# Side-chain chemistry of a minibinder against pyrroline-5-carboxylate reductase

This site posed the problem of covering a largely helical surface where leucine, methionine, phenylalanine and small residues lay among glutamines and glutamates. A binder had to shield the nonpolar parts from water without leaving polar groups buried and unpaired. The target was pyrroline-5-carboxylate reductase from Gammaproteobacteria, an enzyme of proline biosynthesis.

Target sequence: MARYAVEQESGINNIIAAAGSSPAYFFLFMEAMQKEAQAQGFSEETARELVQQSALGAAQMVVANPQLDLETLRAQVTSKGGTTAQAIETFKDHKLPDTVSAAMRAAIKRAEEMESLF

Starting binder, a minibinder with two helices: DDEDELTEEQLIRNLRIAAETARKLERIGRRALREEPDPETRRRMARFFQVFFQPWIELVFRAARELIRELQ

Structure prediction before any mutation:
Amino acid sequence: MARYAVEQESGINNIIAAAGSSPAYFFLFMEAMQKEAQAQGFSEETARELVQQSALGAAQMVVANPQLDLETLRAQVTSKGGTTAQAIETFKDHKLPDTVSAAMRAAIKRAEEMESLF
Amino acid sequence: DDEDELTEEQLIRNLRIAAETARKLERIGRRALREEPDPETRRRMARFFQVFFQPWIELVFRAARELIRELQ
Repeated sequence: MARYAVEQESGINNIIAAAGSSPAYFFLFMEAMQKEAQAQGFSEETARELVQQSALGAAQMVVANPQLDLETLRAQVTSKGGTTAQAIETFKDHKLPDTVSAAMRAAIKRAEEMESLF
Repeated sequence: DDEDELTEEQLIRNLRIAAETARKLERIGRRALREEPDPETRRRMARFFQVFFQPWIELVFRAARELIRELQ
């Protein structure tokens, strides 16, 4: 496989997009939420609608409040001792922040490896 | 209580976003629960929906309360 041919076929652009920012990470998260809603009894169509509308609302809140950091926005919807708090605690217990960091760093490392092949 | 003061415009926008999201989710959830014939499944769906939905209601209340405070 010629590394120069990959550069010519926009392989570098795809790698940079994956390493820098990718909607795929958000699609994967929403897919996981959709599958859980389906496990609870919702149809695929309804589960998708619930997840997409909630994700849209959350993104809109982030955009509308540039003066608030994300931790603050999350806290505003996380009642102490409530169900959201329990879910967030579970994400932290399962090291969601470390997983996200590792995943994004893996993508960057892969981009660097592709540069060496090219 | 005594910090992070948002402008009236920001509070109205936040209330609109939260209320519209809550309304859409409520419509979707109510329809799904109504269409599910099995009582055990419907009960499980309702519990999941309530957990999924509740934070949006809390956000509506927060935005409304802060807007009322700003108008005084």

None of these binders was made or assayed, and all structures and binding effects were predictions. Each design added mutations to the baseline, meaning the best binder up to that point, and was compared with it. Residues belong to the binder unless marked as the target's.

1. The first design had phenylalanine in place of both Glu3 and Trp56, and leucine in place of Arg62. Glu3 had no regular partner, Trp56 hydrogen-bonded to target Ser54 and covered target Gly57 and Ala58, and Arg62 lay against target Gln76. The modelled interaction got stronger, and this became the baseline. Phe3 stayed free, Phe56 covered target Ser54 and Gly57, and Leu62 still met target Gln76. Thr21, Leu25 and Phe52 gained contacts, although Phe48 and Phe52 also lost some. The smaller ring may have let the helices settle closer, but no mutation was tested alone.

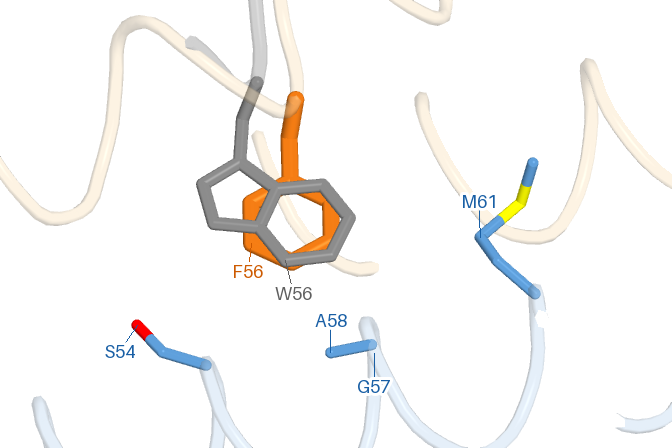
Phenylalanine (new side chain, orange) in place of Trp56 (old side chain, gray), with target Ser54, Gly57, Ala58 and Met61 in blue. Throughout, dashed lines are the polar contacts of just the one model drawn; the discussion ignores those that don't recur across predictions.

2. Methionine went in place of both Ile28, which touched target Glu49 and Leu50, and Leu62, which touched target Gln76. The calculation strongly disfavored the pair. Met28 additionally reached target Gln53, but Met62 lost its partner, and Leu6 and Thr21 slipped off target Gln67 and Gly57. Flexible chains perhaps held the interface less firmly than branched ones.

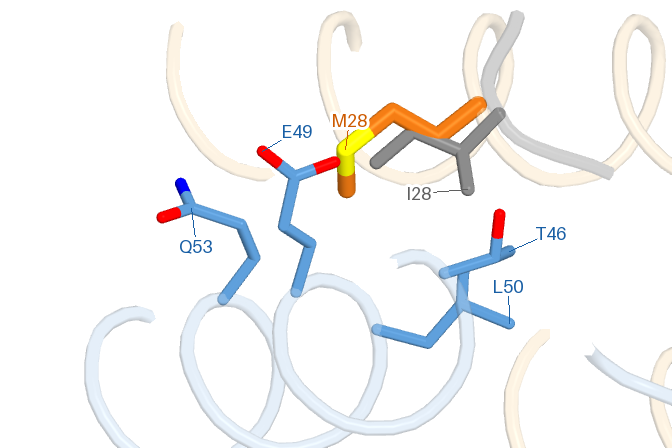
Methionine in place of Ile28, with target Thr46, Glu49, Leu50 and Gln53.

3. This design put methionine in place of Asp4, leucine in place of Glu5 and aspartate in place of Glu58. Asp4 was unengaged, the Glu5 backbone hydrogen-bonded to target Gln67, and Glu58 to target Ser79. The modelled interaction became much weaker. Met4 found no partner, Leu5 only grazed target Gln67, and Asp58 lost the hydrogen bond, plausibly through shorter reach. Reduced packing at Leu25 and Phe52 may also have contributed.

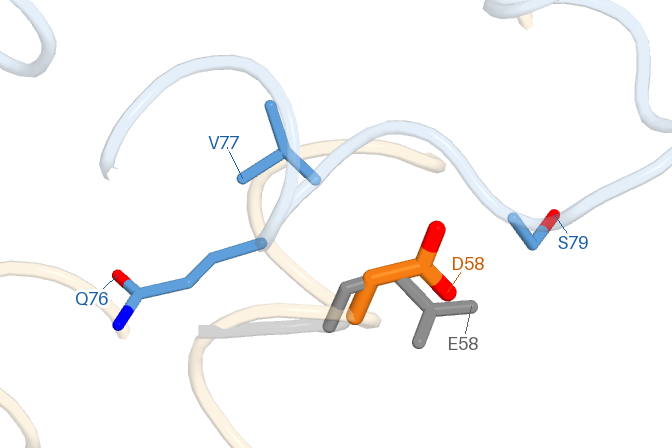
Aspartate in place of Glu58, with target Gln76, Val77 and Ser79.

4. Serine came in place of Gln10, asparagine in place of Arg31 and threonine in place of Leu62. The old residues respectively brushed target Gln67, formed a salt bridge with target Glu49 and rested on target Gln76. This design was heavily disfavored by the calculation. It could not be placed reliably, so blaming the lost charge or the shorter side chains remained conjecture.

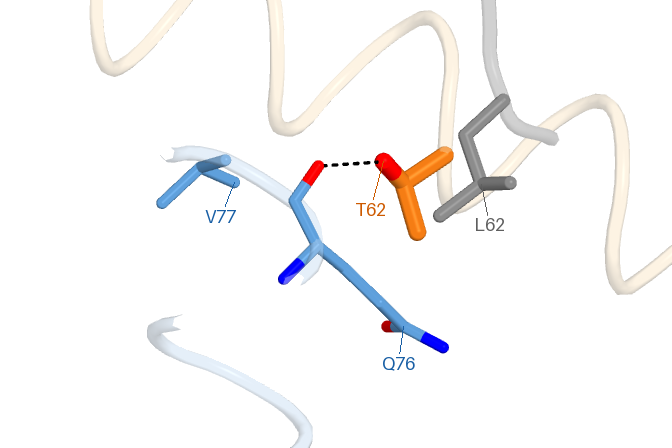
Threonine in place of Leu62, with target Gln76 and Val77.

5. At the N-terminus, serine went in place of Asp1 and alanine in place of Asp2, neither aspartate having a lasting contact. The calculation favored the result, and both mutations were carried forward. Ser1 lightly touched target Gln76, and Ala2 settled against target Leu68. Removing negative charge probably made it easier for the tail to approach nonpolar surface.

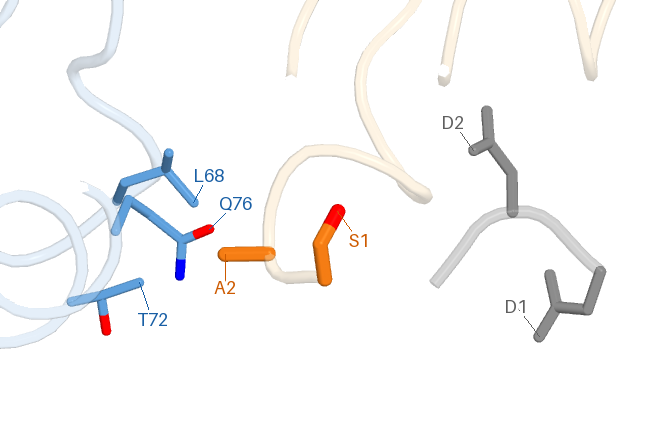
Serine in place of Asp1 and alanine in place of Asp2, with the old binder overlaid on the new pose, near target Leu68, Thr72 and Gln76.

6. The next mutations were histidine in place of Ile17, glutamine in place of Phe56 and serine in place of Glu58. Ile17 had contacted target Gln60 and Met61, Phe56 target Ser54 and Gly57, and Glu58 target Ser79. The modelled interaction weakened sharply, and no dependable arrangement emerged. Making a nonpolar contact polar on each helix was a plausible cause.

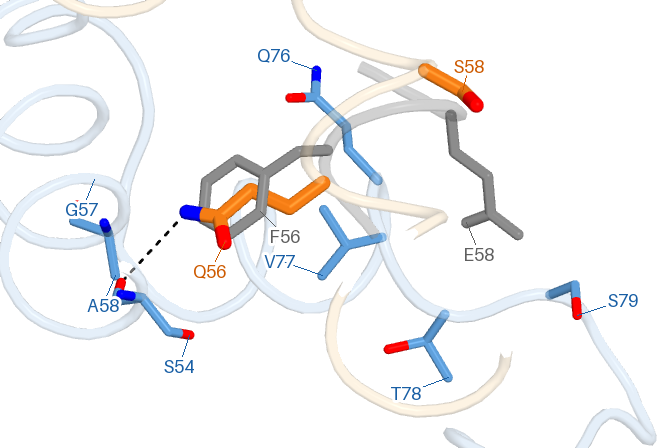
Glutamine in place of Phe56 and serine in place of Glu58, with target Ser54, Gly57, Ala58 and Ser79.

7. Tyrosine was put in place of both Ala32 and Met45, with valine in place of Phe52. The first two met target Phe42, Met45 also touched target Gly41, and Phe52 sat against target Ala37, Leu50 and Val51. The calculation disfavored this by a wide margin and left the binding geometry uncertain. The tyrosines may have crowded the target's loop while valine left a gap.

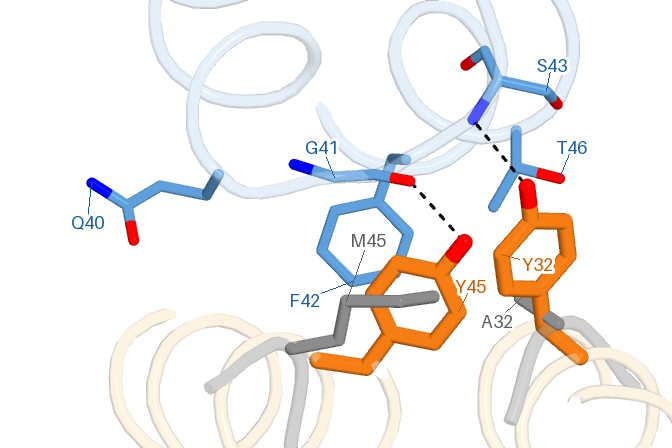
Tyrosine in place of Ala32 and Met45, with target Gln40, Gly41, Phe42 and Thr46.

8. This design had tryptophan in place of Arg13 and glutamine in place of both Thr21 and Leu62. Arg13 had hydrogen-bonded to the backbone of target Ala64, while the others touched target Gly57 and Gln76 respectively. A much weaker modelled interaction followed. Gln21 formed hydrogen bonds to target Gln53 and Gln60, and Gln62 to the backbone of target Gln76. However, Trp13 kept only packing, Glu58 lost its hydrogen bond, and Ile17 left target Gln60. The new bonds apparently did not repay these losses and the cost of stripping water from amides.

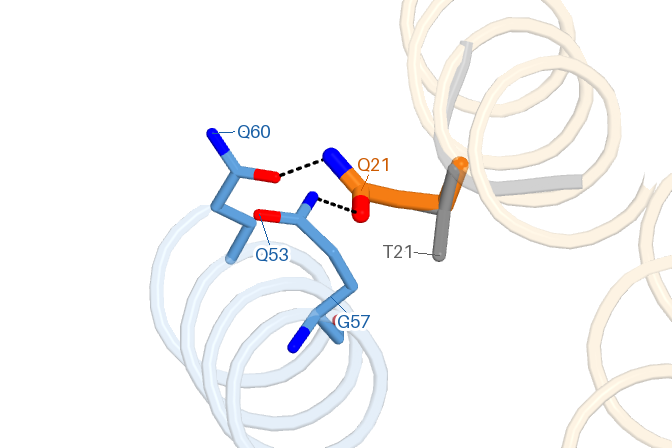
Glutamine in place of Thr21, with target Gln53, Gly57 and Gln60.

9. The first helix received aspartate in place of Gln10, methionine in place of Asn14 and tryptophan in place of Leu25. Gln10 had skimmed target Gln67, Asn14 touched target Met61 and hydrogen-bonded to target Asn65, and Leu25 met target Leu50 and Gln53. The set was strongly disfavored by the calculation, which gave no trustworthy complex. Methionine could not replace the amide's hydrogen bond, and tryptophan may have been too bulky.

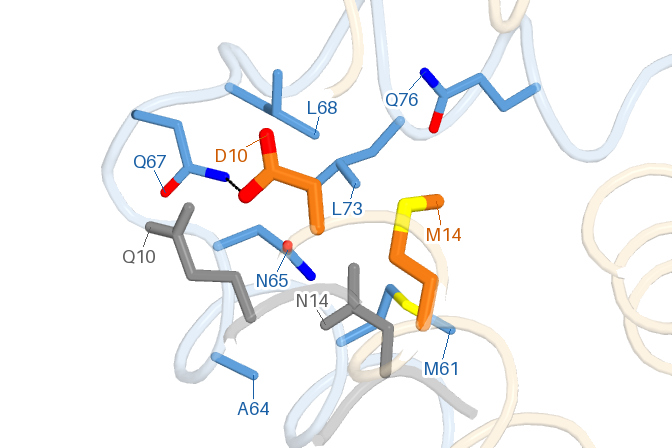
Methionine in place of Asn14 and aspartate in place of Gln10, with target Met61, Ala64, Asn65 and Gln67.

10. Glutamate went in place of Arg13, glycine in place of Pro39 and valine in place of Phe49. Arg13 had bonded to the backbone of target Ala64, Pro39 was unengaged, and Phe49 lay on target Leu50. The modelled interaction got weaker. Glu13 scarcely reached target Ala64, Val49 touched target Phe42 instead, and Phe52 lost target Ala37. Losing either the hydrogen-bond donor or the ring could have been responsible.

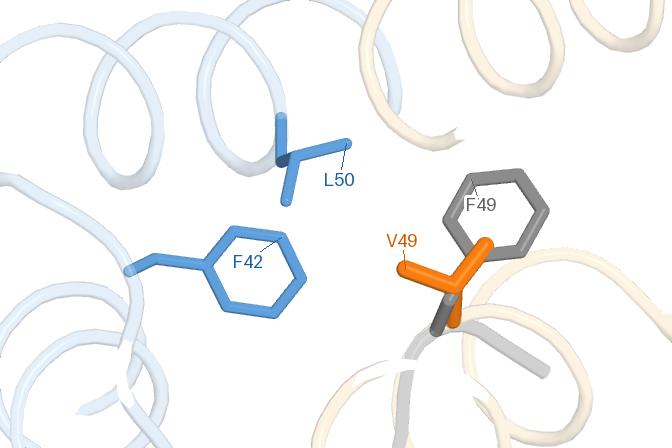
Valine in place of Phe49, with target Phe42 and Leu50.

11. Arginine came in place of both Lys24 and Ile57, and glutamine in place of Glu58. Lys24 had only brushed target Gln53, Ile57 lacked a partner, and Glu58 hydrogen-bonded to target Ser79. This design was favored by the calculation and became the baseline. Arg24 lay along target Gln53 and hydrogen-bonded to it, Arg57 stayed free, and Gln58 merely grazed target Gln76 and Val77. The new arginine contact was a likely contributor, though the more positive overall charge may also have helped.

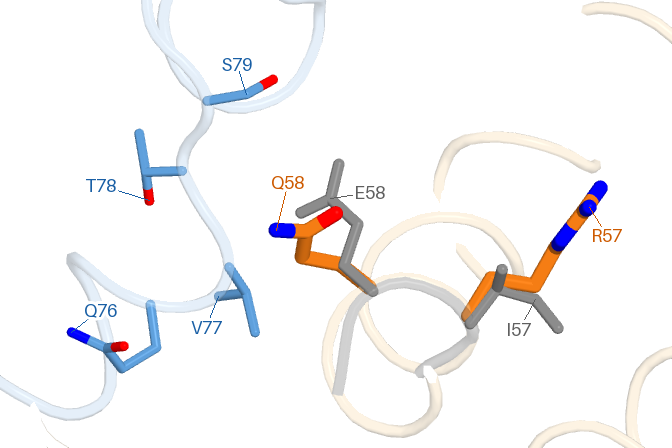
Glutamine in place of Glu58 and arginine in place of Ile57, with target Gln76, Val77, Thr78 and Ser79.

12. Serine in place of Asp38, in the connecting loop, accompanied alanine in place of Leu71, near the C-terminus. Neither old residue had steadily touched the target. The modelled interaction was essentially unchanged, and the baseline stood. Both new residues also stayed off the interface, which probably explained the result, although Phe48 lost contact with target Phe42.

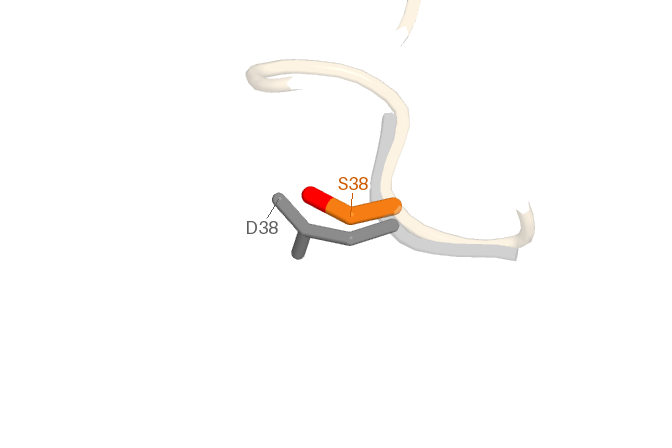
Serine in place of Asp38, with no target residue near enough to show.

13. This design placed glutamate in place of Ala2, tryptophan in place of Ile28 and tyrosine in place of Phe48. Ala2 by then touched target Gln76, Ile28 met target Glu49 and Leu50, and Phe48 nestled among target Glu36, Ala37, Gln40 and Phe42. The modelled interaction was far weaker, with no well-defined placement. Extra bulk at closely packed positions, or renewed charge on the tail, may have prevented a fit.

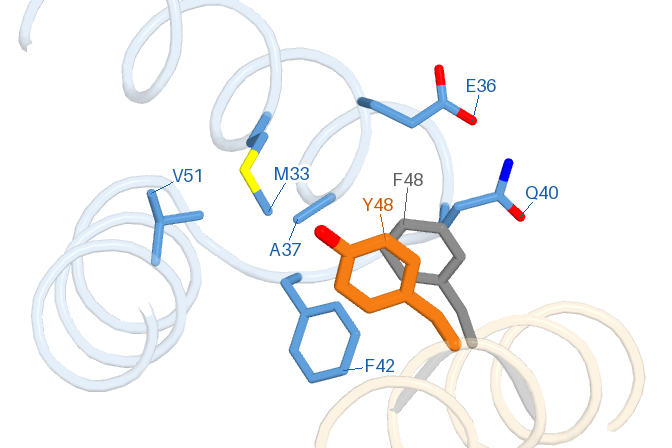
Tyrosine in place of Phe48, with target Glu36, Ala37, Gln40 and Phe42.

14. Serine went in place of both Glu26 and Asp38, which had no regular partners, and leucine in place of Phe52, which met target Ala37, Leu50 and Val51. The calculation disfavored the design. The serines stayed free, and Leu52 made only glancing contact with target Met33, Leu50 and Ser54. Leucine probably underfilled the space left by the ring.

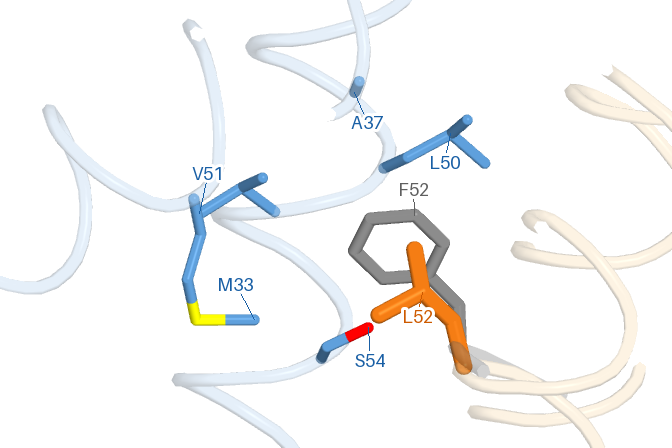
Leucine in place of Phe52, with target Met33, Ala37, Leu50, Val51 and Ser54.

15. Leucine in place of Phe52 was next paired with aspartate in place of Gln54. Only the ring had engaged the target, at its Ala37, Leu50 and Val51. Again the modelled interaction weakened. Leu52 retained just target Leu50, and Asp54 hardly reached target Thr84. A similar loss with different companion mutations strengthened the inference that the ring mattered.

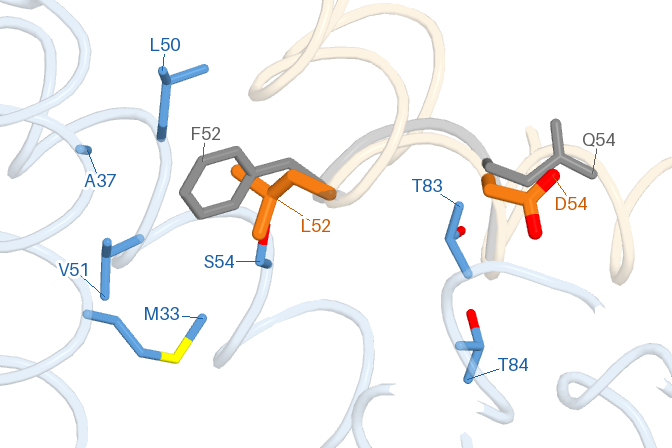
Leucine in place of Phe52 and aspartate in place of Gln54, with target Ala37, Leu50, Val51 and Thr84.

16. Glutamate in place of Arg30 joined valine in place of Phe49 and leucine in place of Phe52. Arg30 had been free, whereas both rings touched target Leu50, and Phe52 also target Ala37 and Val51. The combination was strongly disfavored by the calculation. Glu30 stayed free, Val49 met target Phe42 and Leu50, and Leu52 kept only the latter. Val51 gained target Thr83, but Arg44 lost its hydrogen bond to the backbone of target Gln40. Shrinking neighboring side chains together probably hollowed out the nonpolar cluster.

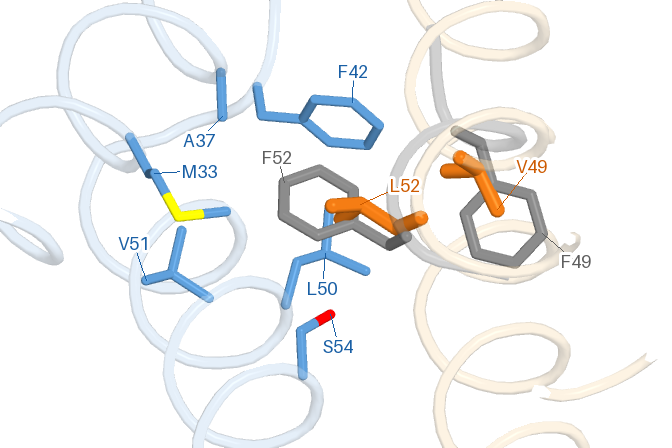
Leucine in place of Phe52 and valine in place of Phe49, with target Ala37, Phe42, Leu50 and Val51.

17. Glutamate went in place of both Arg13, which bonded to the backbone of target Ala64, and Gln58, which brushed target Gln76 and Val77. The modelled interaction became weaker. Glu13 and Glu58 only skimmed target Ala64 and Gln76 respectively. As in design 10, a carboxylate could not donate a hydrogen bond to a backbone carbonyl, a likely cost that was not separated from the added negative charge.

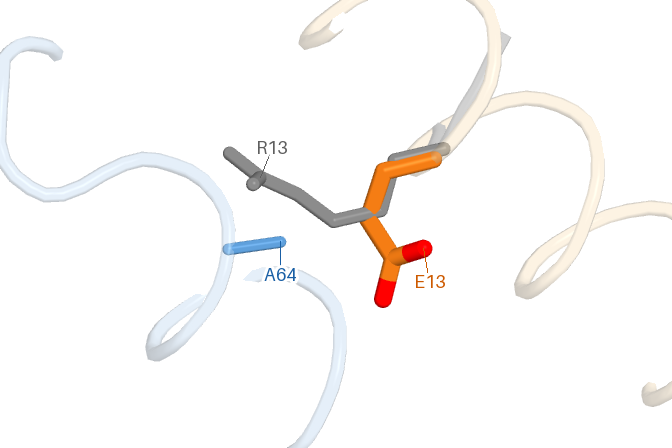
Glutamate in place of Arg13, with target Ala64.

Design 11 was the best overall, with a modelled interaction far stronger than that of the starting binder. It carried Ser1, Ala2, Phe3, Arg24, Phe56, Arg57, Gln58 and Leu62, accumulated from designs 1, 5 and 11, and its interface was predicted with confidence.

Final sequence: SAFDELTEEQLIRNLRIAAETARRLERIGRRALREEPDPETRRRMARFFQVFFQPFRQLVFLAARELIRELQ

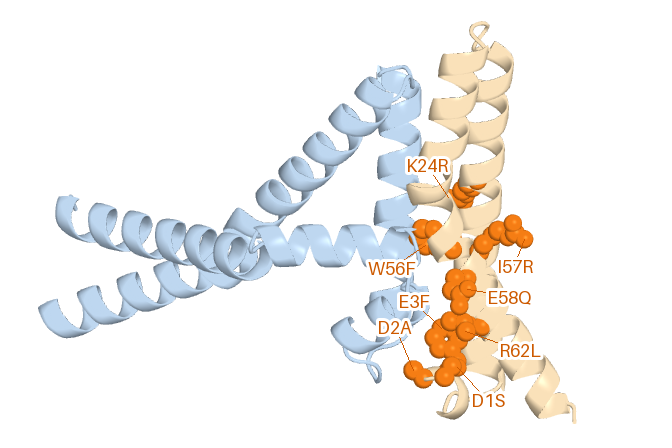
The whole final complex, with the target pale blue, the binder pale orange and side chains that differ from the start as orange spheres.

The predictions favored an aromatic face on the second helix: Phe48 by target Ala37 and Phe42, Phe49 and Phe52 around target Leu50, and Phe56 over target Ser54 and Gly57. Evidence was most consistent for Phe52, although mutations always came in groups. Branched nonpolar side chains extended this surface, with Ile17 and Leu59 on target Met61, Leu25 and Ile28 on target Leu50, and Leu62 on target Gln76.

Around that core, the predictions favored arginines at positions 13 and 44 donating to the target's backbone, Asn14 paired with target Asn65, Arg24 paired with target Gln53, and a less acidic N-terminus. The hydrogen bond to target Ser79 appeared dispensable. The changes to avoid, judging from the disfavored combinations, were smaller residues at 49 and 52, glutamate at 13, polar replacements for Ile17, Phe56 or Leu62, and added aromatic bulk at 25, 28, 32, 45 or 48.